# Substitutions in an antibody Fv against a BlaI/MecI/CopY family regulator

The target is a BlaI/MecI/CopY family transcriptional regulator from Eubacteriales.

Target sequence: MVDTNLGAVEARFADIIWQNEPIHSRELAKICGEELNWKRPTAYNVLRKLCEKGIFQNNQGIVSSRISRQDFYGMQGEQFVEEAFEGSLPAFVAAFTARKKLTDGEIRELMGIIQREEGKSARERADMARKEGR

Starting heavy chain (HC) and light chain (LC), each numbered sequentially: VH: DVKLVESGGGLVKLGGSLKLSCAASGFDFDYSVMSWVRQTPEKRLELVATIFYNGQVDYHPDTMKGRFTISRDNAKNTLYLQMSSLKSEDTALYYCARIELSLSRAMDYWGQGTTLTVSS VL: DVVMTQTPLSLPVSLGDPASISCRSSQSLFYYGSSNNLHWYLQKPGQSPKLLIYKASKRASGVPDKFSGSGSGTDFTLKISRVEAEDQGVYFCSQTLQRPFTFGGGTKLEIK

Predicted structure:
């Protein structure tokens, strides 16, 4: 099971990997020295920690993700909604929009996402009805 | 001194095939990310393909994926581009280049290029 | 794909004058507090491209300090403080944030 808890500094480190994977750990440590002002032991220790969390893997020095950046933050968001909003995405969205006004563009994009999900559900129901009518 | 030397270009008929080579020296080729970049007759630059340390490849754009194969021979410090089903739009000057991850994937060294001309 | 648009396409400059080249991306190149994925190349006549500026503002090895890069987000600028004959050629910007990595169409700098 993937542990989605990251500190702010670990999140910056993770983004270096997602940006540059597949990457040799030697090159990763070099970038961390330049971007984060880390010494090599720090980079290797944090890498090991994030591999233990199931986010990344190190195969004979070649570092790659086990989970994409998008999926990782999607899982984190899902966990947050489950814990803070009893799993209700509508409740989360209501709370969020009470604090931040959505632009017209954001509203249109969200409506498009919802419509695509509605279309998939309708197609899935049609496919199930056809198979059951065989 | 880093040196990249492309070879294998030439005149090829539509639908033909050609294999380009790039001889590398002056750096640790085994720990390098290598790419092919082409320059069209209109002088536009286009990334063709990238190959990583472990042989994983990325084709840019995806339409080249079925016609071009990038590969490397680390024992010979050589990068290859096998091209097939050649089209007129493949006419270009082909460079090999090194992608340097610590420079945010800038191409820090380029060869002098080898020319592919596809004739009808 | 991220489209990189350079202006001007042709830049005639008097010897000794400054020059400025613009590069705009169709999508923001901002990534966690920086726009480090924008690079500049110079292709001198008859030569291959050579890295000039990387991470928007950092000079490559051996590049004189008369070259400077700036910008963030979608808008980037390359400046040359005093143009000399050896600065002639085509300048390309490039983004390496989103695949496929893409190049601008080039700006041809000539001494008039």

All structures and binding outcomes here were computed, and none was tested in the laboratory.

## HC N54M and LC Y32K

Predicted affinity fell sharply with HC N54M and LC Y32K. HC N54, in CDR-H2, had rested against target I62, while LC Y32, in CDR-L1, had only grazed target D15. The design had no reliable binding pose, so neither the longer methionine nor the new positive charge could be singled out. The starting design remained the running best.

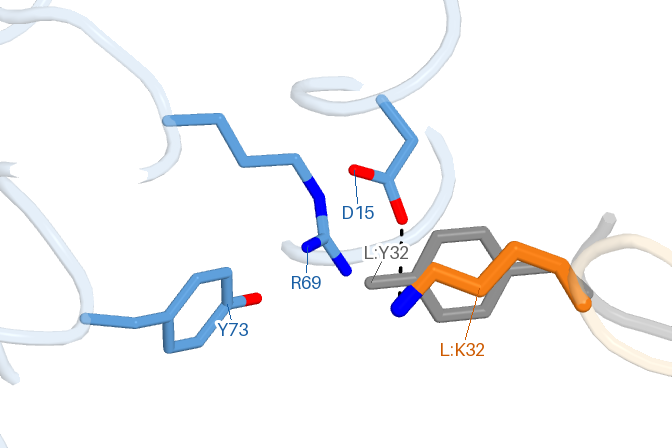
LC Y32K near target D15, R69 and Y73, with the old side chain gray, the new one orange and target residues blue. Each close-up shows one of several predicted models, with close polar atoms joined by dashes; the text counts only contacts that most of the models share.

## HC Y31A and Y53G

Combining HC Y31A with HC Y53G caused a steep fall in predicted affinity. HC Y31, in CDR-H1, had lain against target H24, and HC Y53, in CDR-H2, against target I23, H24 and I62. Removing both rings probably left too little surface to cover this patch, and the model could not place the antibody with confidence.

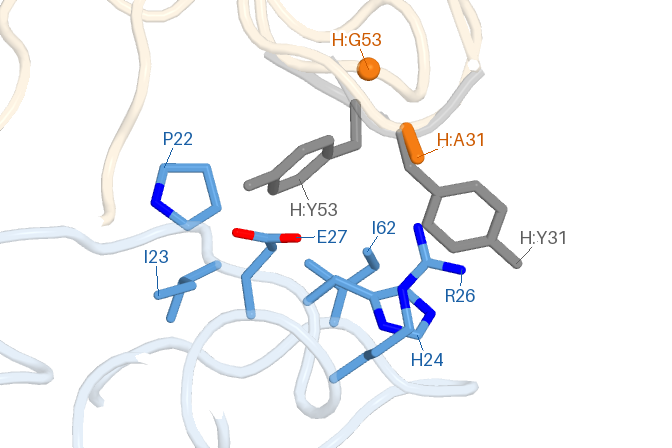
HC Y31A and Y53G laid onto the earlier pose, with target P22, I23, H24, R26, E27 and I62.

## HC Y53N and LC Y31L

With HC Y53N and LC Y31L, predicted affinity again fell far below the running best. No dependable pose emerged. A short, polar asparagine was plausibly a poor partner for target I23 and I62. Leucine, meanwhile, could not reproduce the hydrogen bond from LC Y31 to target D15. Either change might have been responsible.

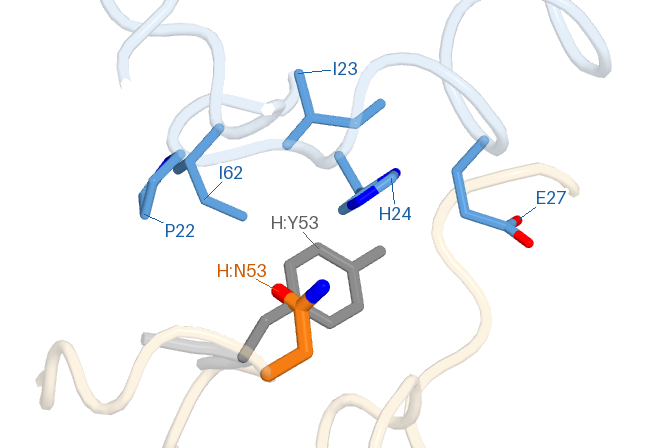
HC Y53N laid onto the earlier pose, with target P22, I23, H24, E27 and I62.

## HC Y53W

On its own, HC Y53W made predicted affinity fall heavily. Tryptophan offered more hydrophobic surface than tyrosine, yet the design had no convincing pose. Its rigid double ring may have been too bulky beside target I23, H24 and I62.

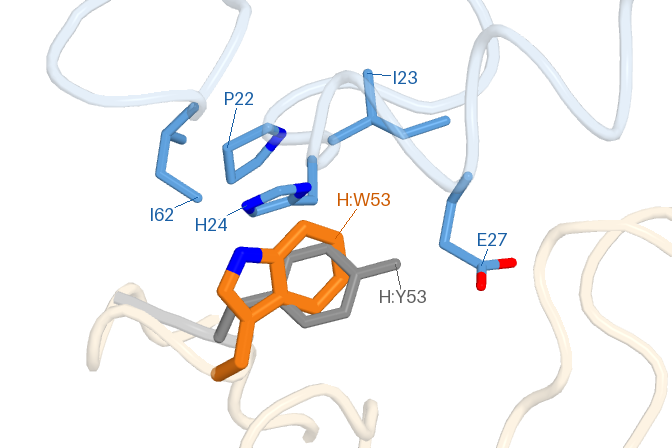
HC Y53W laid onto the earlier pose, with target P22, I23, H24, E27 and I62.

## HC L101P and LC G33Y

Predicted affinity rose with HC L101P and LC G33Y. In CDR-H3, leucine had packed against target I23, whereas proline only brushed target N20, I23 and I31. In CDR-L1, a glycine with no stable contact became a tyrosine resting on target R12. Proline may have stiffened its loop while tyrosine added contact surface, but their contributions were not separated. Both entered the running best.

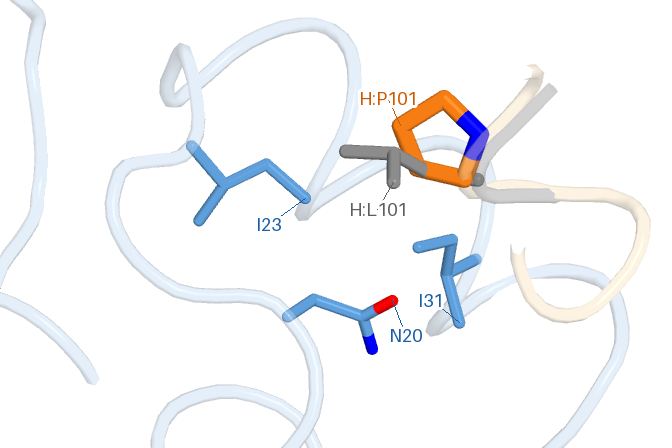
HC L101P beside target N20, I23 and I31.

## HC R105I and LC Y31W

A large fall in predicted affinity followed HC R105I and LC Y31W. HC R105, in CDR-H3, had hydrogen-bonded to target N20, which an isoleucine side chain cannot do. LC Y31 had sat against target D15 and Q19, where tryptophan may have been cramped. Without a trustworthy pose, both explanations remained tentative, and the pair was dropped.

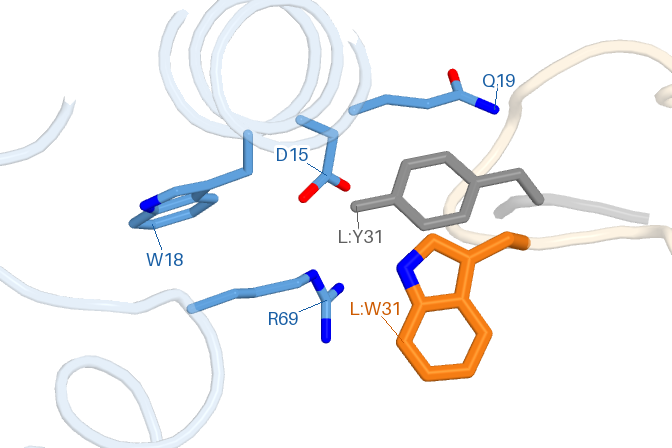
LC Y31W laid onto the earlier pose, with target D15, W18, Q19 and R69.

## HC D28E, HC Y53M and LC F30K

Together, HC D28E, HC Y53M and LC F30K gave a rise in predicted affinity. HC D28 had made no lasting contact, but glutamate, one carbon longer, reached target R26 and formed a salt bridge. At HC position 53, tyrosine had packed against target P22 and I23; methionine lay against I23 and I62, a good chemical match for its flexible, nonpolar chain. LC position 30 had no steady contact before or after. All three were carried forward.

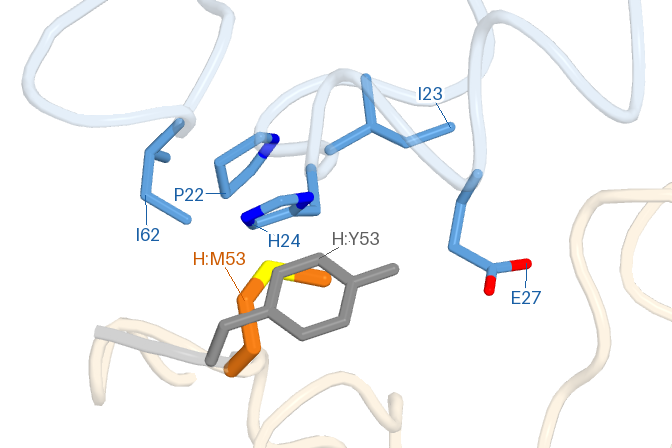
HC Y53M among target P22, I23, H24, E27 and I62.

## LC Y31F and Y32F

Predicted affinity fell when LC Y31F and LC Y32F removed both hydroxyl groups. The rings kept their partners: target D15 and Q19 for position 31, and target R69 for position 32. This polar surface may have preferred tyrosine to phenylalanine, although the contacts did not explain the loss. The running best kept both tyrosines.

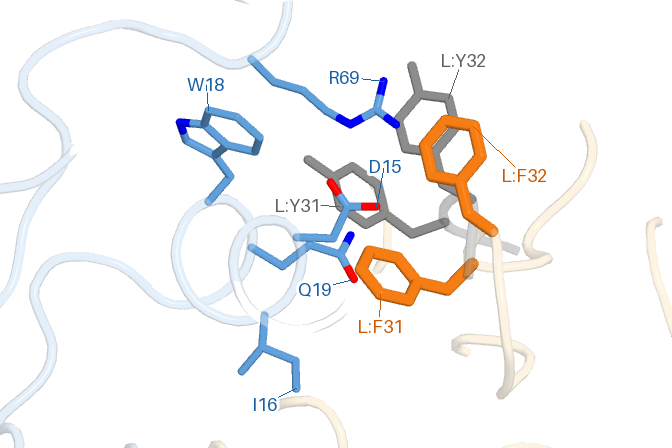
LC Y31F and Y32F near target D15, I16, W18, Q19 and R69.

## HC M53Y, HC I99G and LC K30F

HC M53Y, HC I99G and LC K30F produced a severe fall in predicted affinity. Only HC M53 had been in steady contact with the target, at I23 and I62, and the new design had no credible pose. Besides any effect of the two reversions, glycine at HC position 99 could have loosened CDR-H3.

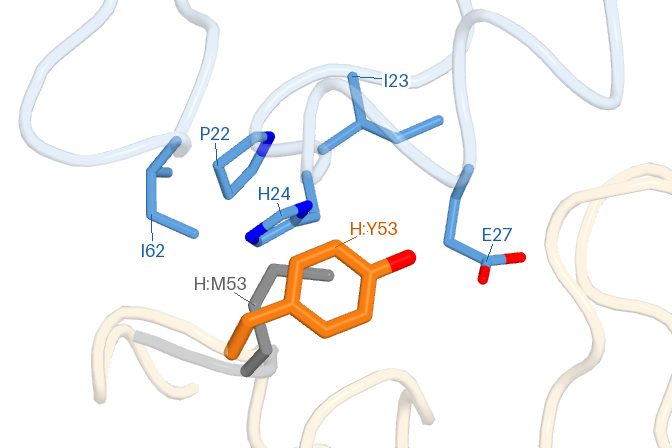
HC M53Y with target P22, I23, H24, E27 and I62.

## HC Y31I

The single substitution HC Y31I made predicted affinity rise. Tyrosine had packed against target H24 and R26, while isoleucine kept only H24. The contacts alone did not account for the gain, though a compact, branched side chain may have fitted more comfortably against the histidine. This design became the running best.

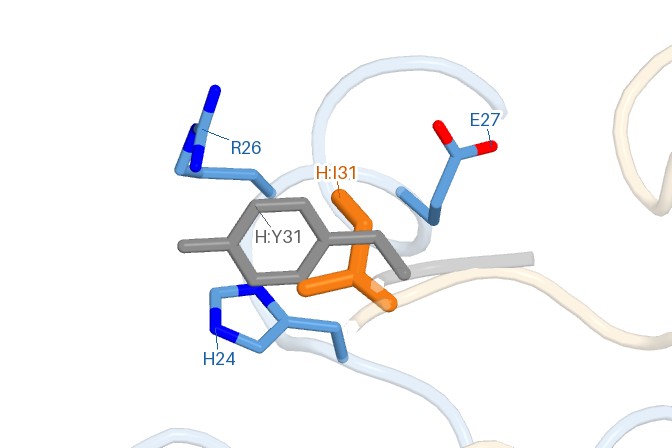
HC Y31I beside target H24, R26 and E27.

## HC M53Y

Predicted affinity fell steeply when HC M53Y was made alone. Tyrosine retained methionine's contacts with target P22, I23 and I62 and added H24, but HC P101 lost its packing against target I23. The stiff ring may have kept CDR-H3 from settling onto the same patch. Here the comparison isolated methionine as the better residue, and it stayed.

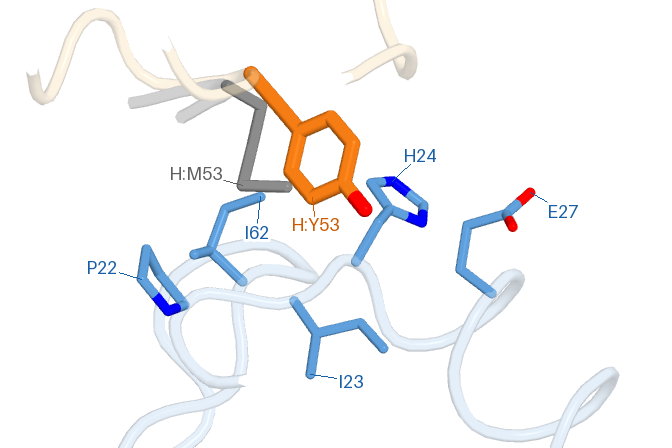
HC M53Y next to target P22, I23, H24, E27 and I62.

## HC F52L and LC Y33F

For HC F52L with LC Y33F, the fall in predicted affinity was large. Leucine still met target P22, as phenylalanine had. LC F33 packed against target R12, where tyrosine had only skimmed R12 and D15. Elsewhere, HC S102 gained contact with target I31, but HC M53 lost target P22 and HC P101 lost target I23. The substitutions seemed to have unsettled neighboring contacts, and neither was kept.

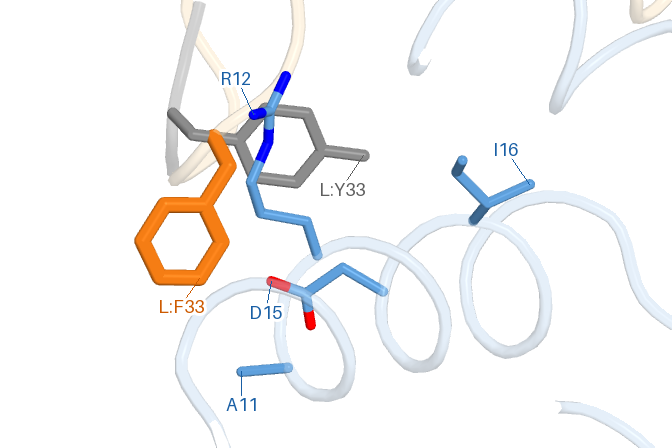
LC Y33F near target A11, R12, D15 and I16.

## LC Y31G and L97V

Predicted affinity rose after LC Y31G and LC L97V. Glycine gave up tyrosine's packing against target D15 and Q19, leaving only a faint touch on Q19. In CDR-L3, LC V97 formed a backbone hydrogen bond to target Q19, which leucine had hardly reached.

Other residues gained contacts too. LC Y32 packed against target D15, HC P101 met target E27, and HC S102 formed a backbone hydrogen bond to E27. The smaller side chains may have let the antibody sit closer, and both joined the running best.

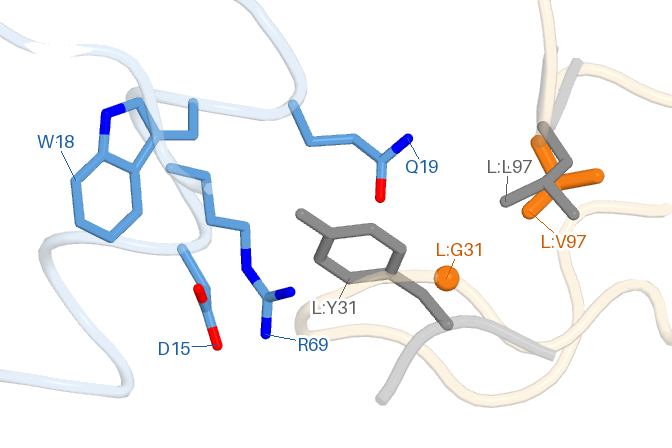
LC Y31G and L97V with target D15, W18, Q19 and R69.

## HC F52L and E100Q

Pairing HC F52L with HC E100Q made predicted affinity fall sharply. Leucine again stayed against target P22. Glutamine removed the negative charge that HC E100 had held near target E27, but only grazed that residue. Any relief from repulsion was apparently outweighed: HC Q56 lost target P22, and HC P101 and S102 both lost target E27. The running best was unchanged.

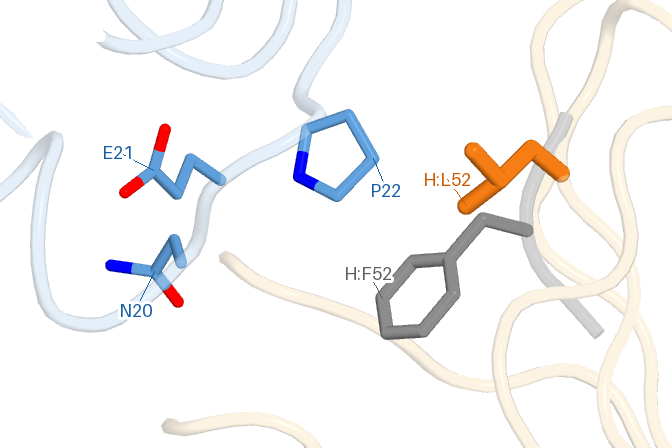
HC F52L beside target N20, E21 and P22.

## What the predictions favored

The best design carried HC D28E, Y31I, Y53M and L101P, with LC F30K, Y31G, G33Y and L97V. Its predicted affinity was far above that of the start, and its interface was modelled with confidence.

Final sequences: VH: DVKLVESGGGLVKLGGSLKLSCAASGFEFDISVMSWVRQTPEKRLELVATIFMNGQVDYHPDTMKGRFTISRDNAKNTLYLQMSSLKSEDTALYYCARIEPSLSRAMDYWGQGTTLTVSS VL: DVVMTQTPLSLPVSLGDPASISCRSSQSLKGYYSSNNLHWYLQKPGQSPKLLIYKASKRASGVPDKFSGSGSGTDFTLKISRVEAEDQGVYFCSQTVQRPFTFGGGTKLEIK

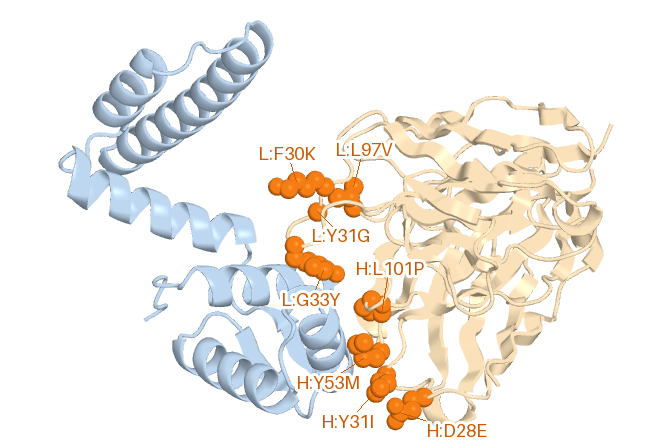
The whole final complex, with the target pale blue, the binder pale orange and side chains that differ from the start as orange spheres.

Around target P22, I23, H24 and I62, the predictions favored nonpolar side chains of moderate size. The clearest evidence was for HC M53 and HC I31, each of which beat tyrosine in a direct comparison. HC F52, N54 and Q56 covered target P22, and HC P101 lay across target N20, I23 and E27.

Along the target stretch from D15 to N20, the favored design combined rings with hydrogen bonds. LC Y32 covered target D15, W18, Q19 and R69. LC Y33 packed against target D15, I16, Q19, I31 and E35, and both it and HC R105 hydrogen-bonded to target N20. LC Y32 and V97 made backbone hydrogen bonds to target Q19, with LC G31 apparently leaving room. Opposite charges completed the interface, pairing HC E28 with target R26 and LC K55 with target E35.

The predictions argued most directly against aromatic bulk at HC position 53. Designs that replaced HC F52 or R105, or removed the hydroxyl of LC Y32 or Y33, also fared worse, though always with another substitution present. Extra contacts at one residue were a poor guide: the predictions favored side chains that let their neighbors reach the target as well.